# Side-chain swaps in a minibinder against a HicB antitoxin

An isoleucine on one of the target's strands stands out as a greasy spot in a site rich in glutamates. The target is a type II toxin-antitoxin system HicB family antitoxin from Nitrososphaerota, possibly just one domain of it.

Target: METVQVYNVKITEHPEGFTGQCLELPGAISEGKTLDELKANMKEAIELVLEEIQESSKSGTIAIEIVRD

Starting 87-residue minibinder: PNAIDEFLEILRREAPLARDRPAVEITFPAAMFSHLFDAFPDFKNEIAKNLQRAGSRMLRKDGFRVTATLDKDDNVVAVIRPAPPNQ

All structures and binding effects here are computed, not measured. Each variant is built on the best design so far, which I call the reference.

## E46->D

Binder E46, in helix 3, rests against target G27. Computed binding is essentially unaltered by the swap, so the reference stays. The shorter aspartate can't be placed reliably, leaving no structural explanation.

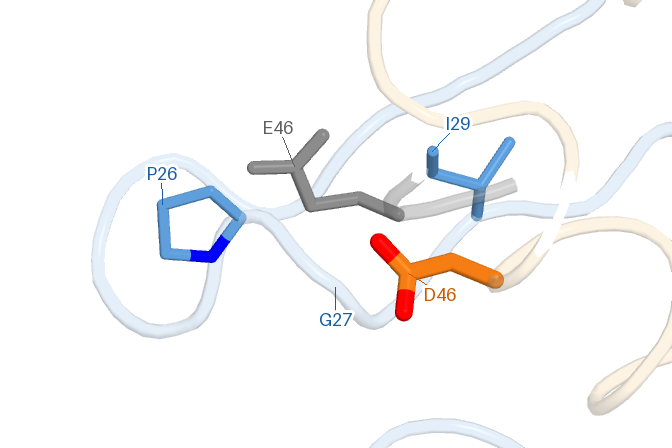
E46->D near target P26, G27 and I29, with the old side chain gray, the new one orange and target residues blue. Only one of the repeated predictions is pictured each time, with dashes for its possible hydrogen bonds; some don't hold up in repeat predictions, and the text doesn't count them.

## R60->K

Binder R60, also in helix 3, only grazes target E51. The calculations call lysine neutral toward complex formation, and R60 stays. Its placement is uncertain, but keeping the charge at a marginal contact plausibly changes little.

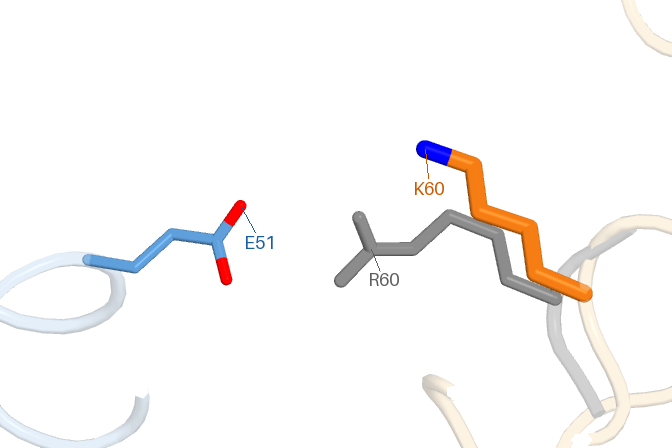
R60->K beside target E51.

## L36->K + F40->V

Binder L36 in helix 2 touches target T19, while loop residue F40 covers target T19, G20, Q21 and I29. The predicted call is reduced binding, so both swaps are dropped. Neither new side chain has a dependable position. Lost hydrophobic coverage of the strands is a likely cause, though I can't apportion blame.

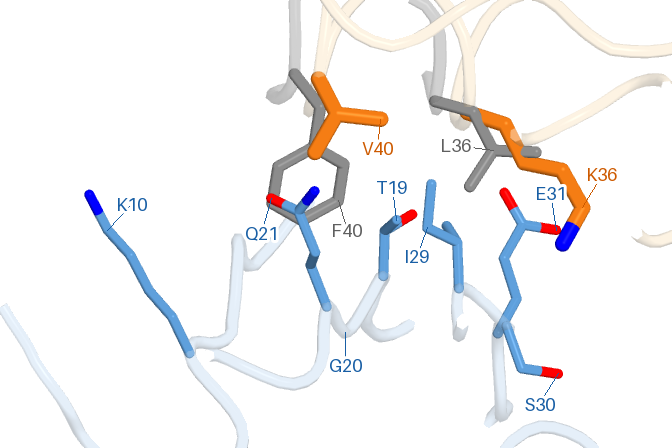
L36->K + F40->V near target T19, G20, Q21 and I29.

## R53->E

Binder R53, in helix 3, lies against target L48 and V49 and forms a salt bridge with E52. Judged against the reference, this variant's modelled hold is looser, so R53 stays. The glutamate's pose is unresolved, but it probably repels E52.

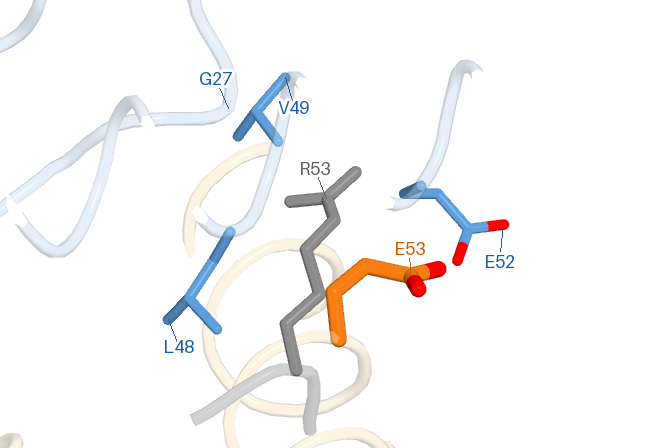
R53->E with target G27, L48, V49 and E52.

## N2->L

Binder N2, in the N-terminal loop, contacts target E31. If I had to sum up the prediction, it'd be much better, and this becomes the reference. L2 spreads across target E31, G32 and K33, plausibly burying more surface over the glycine and its neighbors' aliphatic stems. Elsewhere, binder N50 gains packing with target I29, and R53 a hydrogen bond to the target's G27 backbone.

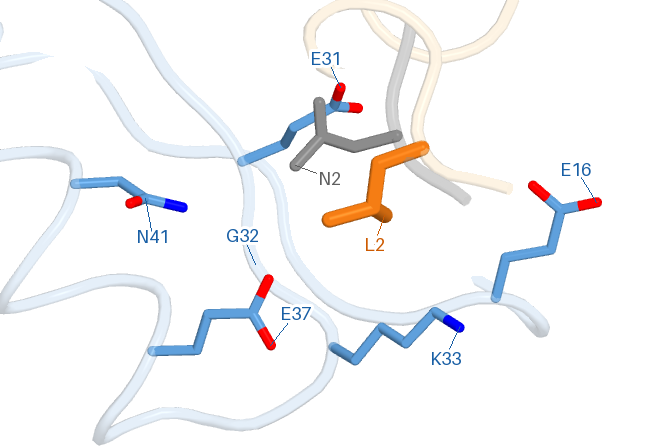
N2->L with target E31, G32 and K33.

## E46->S + K49->R

In binder helix 3, E46 meets target G27 and K49 pairs with target E52. Computed for this pair: much weaker binding, so neither is kept. R49 preserves the salt bridge, but S46 hardly reaches G27, and the recent N50 and R53 contacts vanish. The helix may sit less snugly, through either swap or both.

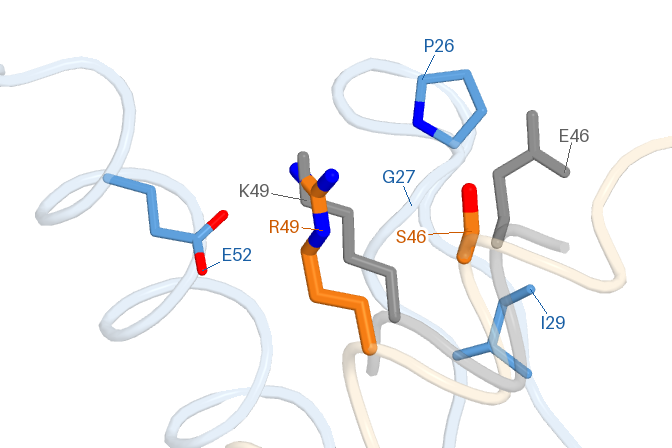
E46->S + K49->R near target G27 and E52.

## L2->A + I4->K

Binder L2 covers target E31 through K33. I4, in helix 1, touches target S30 and E31, with a backbone hydrogen bond to the latter. The calculations strongly disfavor this variant's complex, and the reference stands. Neither replacement is placed with confidence, though removing two branched hydrophobes probably undermines the N-terminal packing.

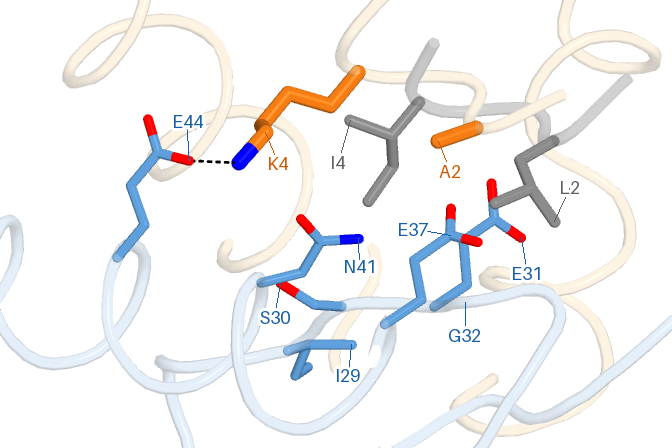
L2->A + I4->K near target S30, E31 and G32.

## F43->R

Binder loop residue F43 leans on target Q21 and P26. The prediction is reduced binding, so F43 stays. Arginine merely brushes Q21, P26 and I29, suggesting that a flexible, charged chain fits this patch less well than a ring.

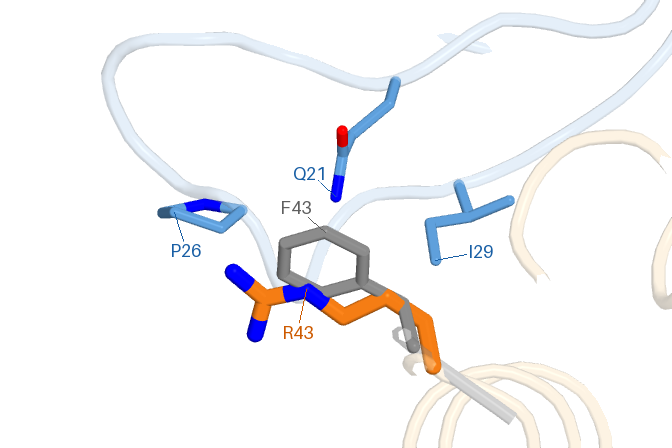
F43->R with target Q21, P26 and I29.

## F40->Y

Binder F40 sits over target T19, G20, Q21 and I29. Next to the reference, the tyrosine variant's predicted grip is far looser, and it is discarded. Y40 keeps that packing and adds hydrogen bonds to T19 and the T19-to-Q21 backbone, yet binder A39, N50 and R53 each lose a contact. My inference is that making room for the hydroxyl shifts the binder, costing more than the new bonds repay.

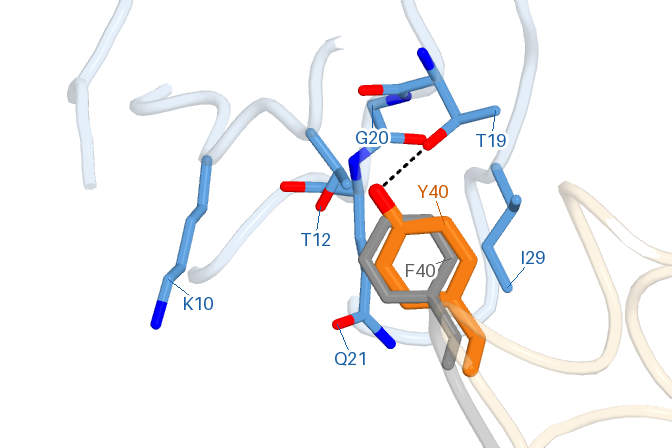
F40->Y with target T19, G20, Q21 and I29.

## R53->W

Binder R53 now bonds to the target's G27 backbone while touching L48 and V49 and pairing with E52. In a word, the prediction is worse, so arginine remains. Tryptophan contacts L48, V49 and E52 but makes neither polar link. Binder N50's hydrogen bond to target I29 and R60's salt bridge with target E51 also go. Bulk apparently can't replace arginine's polar chemistry.

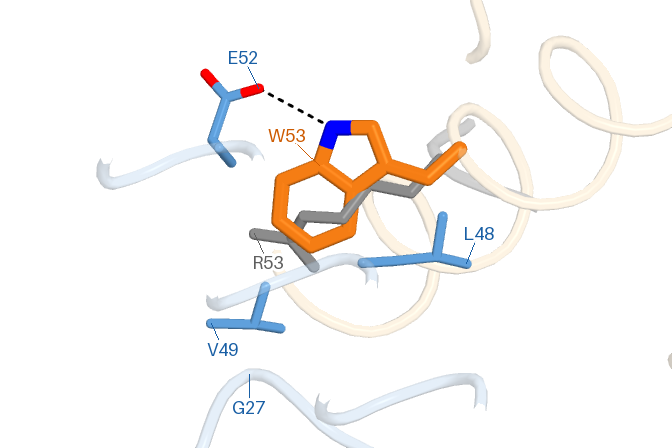
R53->W with target G27, L48, V49 and E52.

## I4->L

Binder I4 nestles against target S30 and E31. Binding computes as weaker with leucine, and I4 is retained. L4 keeps its E31 interactions but loses S30, while binder R53 loses its bond to target G27. Since the two residues are isomers, shape probably matters beyond greasiness.

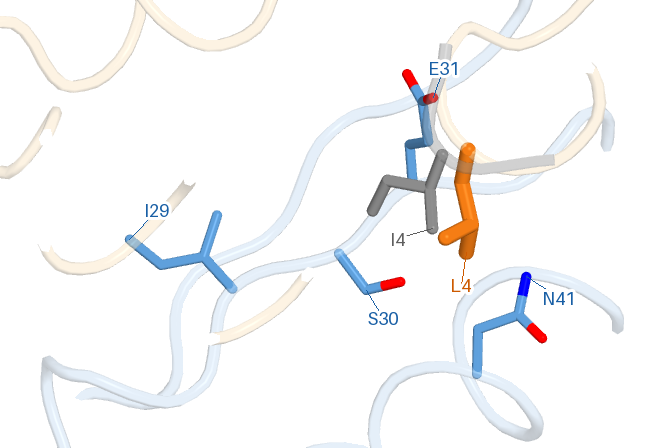
I4->L beside target S30 and E31.

## H35->N + A54->F

Binder H35 in helix 2 touches target H14, and A54 in helix 3 scarcely reaches target L48. The calculations favor complex formation, and both swaps enter the reference. N35 keeps the H14 contact and hydrogen bonds to target E16. F54 spans target S30, E44, A45 and L48, apparently filling space between strand and helix. Either swap, or both, could supply the gain.

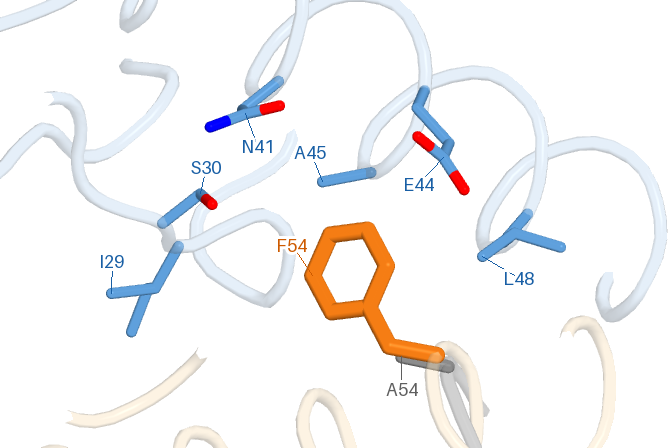
A54->F with target S30, E44, A45 and L48.

## A39->N

Binder A39, in helix 2, sits against target T12. The predicted call is sharply reduced binding, so alanine stays. Asparagine only skims T12 and T19, while binder N35 loses its bond to target E16 and N50 its packing with target I29. The spot may be too tight for a larger, polar group.

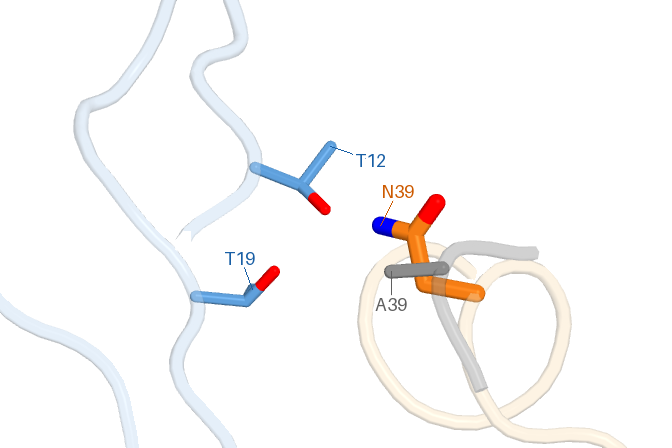
A39->N beside target T12 and T19.

## E46->D on the current reference

Binder E46 still contacts target G27. Against the reference, the modelled hold is neither firmer nor looser, and E46 stays. Aspartate also reaches G27, so the extra methylene seems dispensable.

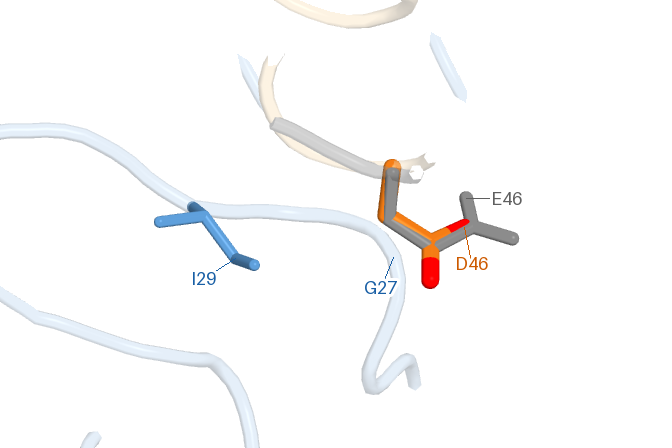
E46->D near target G27 and I29.

## F43->H

Binder F43 here touches target Q21, P26 and I29. My word for this prediction is neutral, and F43 is kept. Histidine contacts only Q21 but hydrogen bonds to it, which may offset the lost packing.

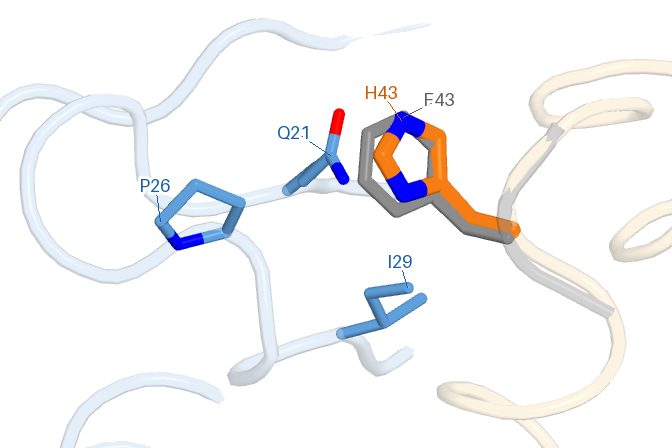
F43->H with target Q21, P26 and I29.

## N50->A

Binder N50, in helix 3, currently bonds to the target's G27 backbone and touches I29. Computed binding is tighter, making this the reference. Alanine has little contact with either, but binder N35 gains a hydrogen bond to target H14, and L36 reaches target E31. A smaller residue may let helix 2 settle closer, or avoid the cost of desolvating an amide.

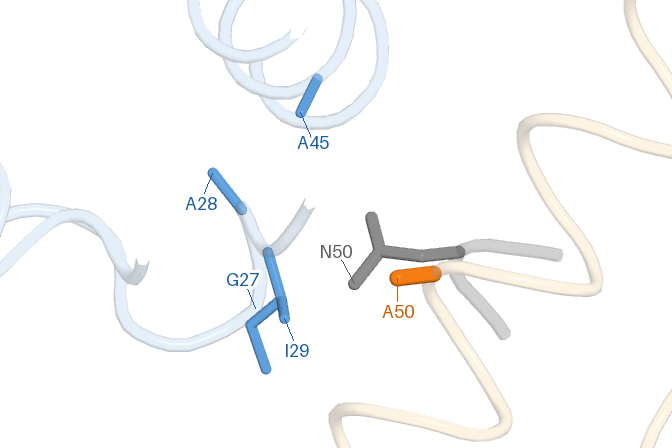
N50->A near target G27, A28, I29 and A45.

## N35->A + A50->S

Binder N35 hydrogen bonds to target H14 and E16, while A50 grazes target G27 and I29. The calculations rate the pair neutral toward complex formation, so neither is carried forward. A35 touches H14 without those bonds, and S50 meets I29 and bonds to its backbone. The effects may cancel, or both may be small.

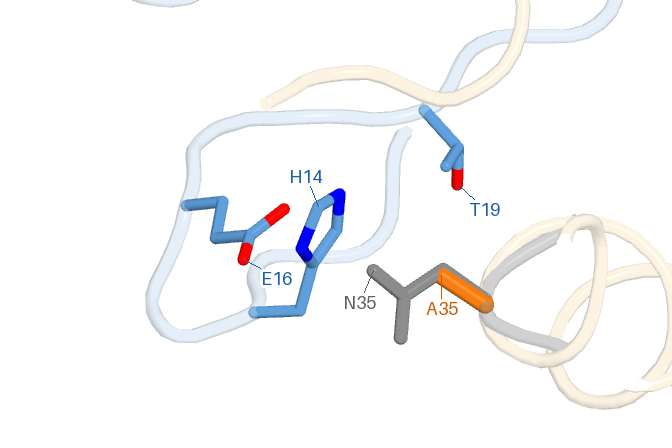
N35->A near target H14, E16 and T19.

## The resulting design

The overall best is N2->L + H35->N + N50->A + A54->F. Its interface is confidently modelled, and its predicted binding is far better than the starting design's.

Final sequence: PLAIDEFLEILRREAPLARDRPAVEITFPAAMFSNLFDAFPDFKNEIAKALQRFGSRMLRKDGFRVTATLDKDDNVVAVIRPAPPNQ

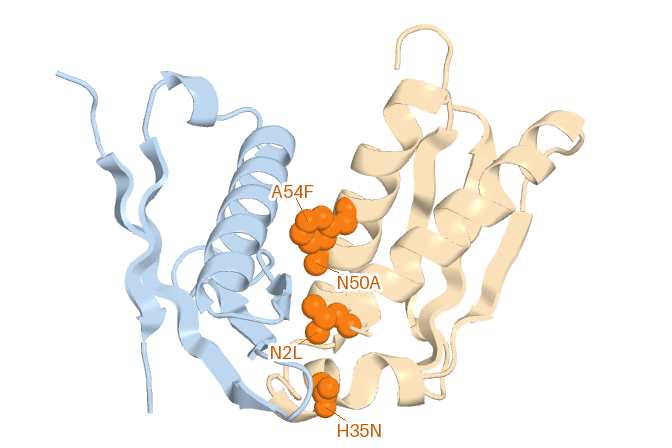
The final complex, with the target pale blue, the binder pale orange and side chains that differ from the start as orange spheres.

## What this target wants

The predictions favor well-fitted hydrophobes over the target's strands: binder L2 across E31 to K33, I4 against S30, a small A39 at T12, and F40 over G20 and I29. Binder position 43 suits a ring, either phenylalanine or histidine.

Along the target's helix, they favor binder R53, which combines packing with a salt bridge to E52, and alanine over asparagine at nearby binder position 50. Binder F54 against target L48 is favored too, though only shown to help alongside N35. Conservative swaps at binder positions 46 and 60 matter little.

The computed results argue against binder L4, N39, Y40, R43, E53 and W53, and against the pairs L2->A + I4->K, L36->K + F40->V and E46->S + K49->R. Be wary of adding hydrogen bonds at the expense of the surrounding fit.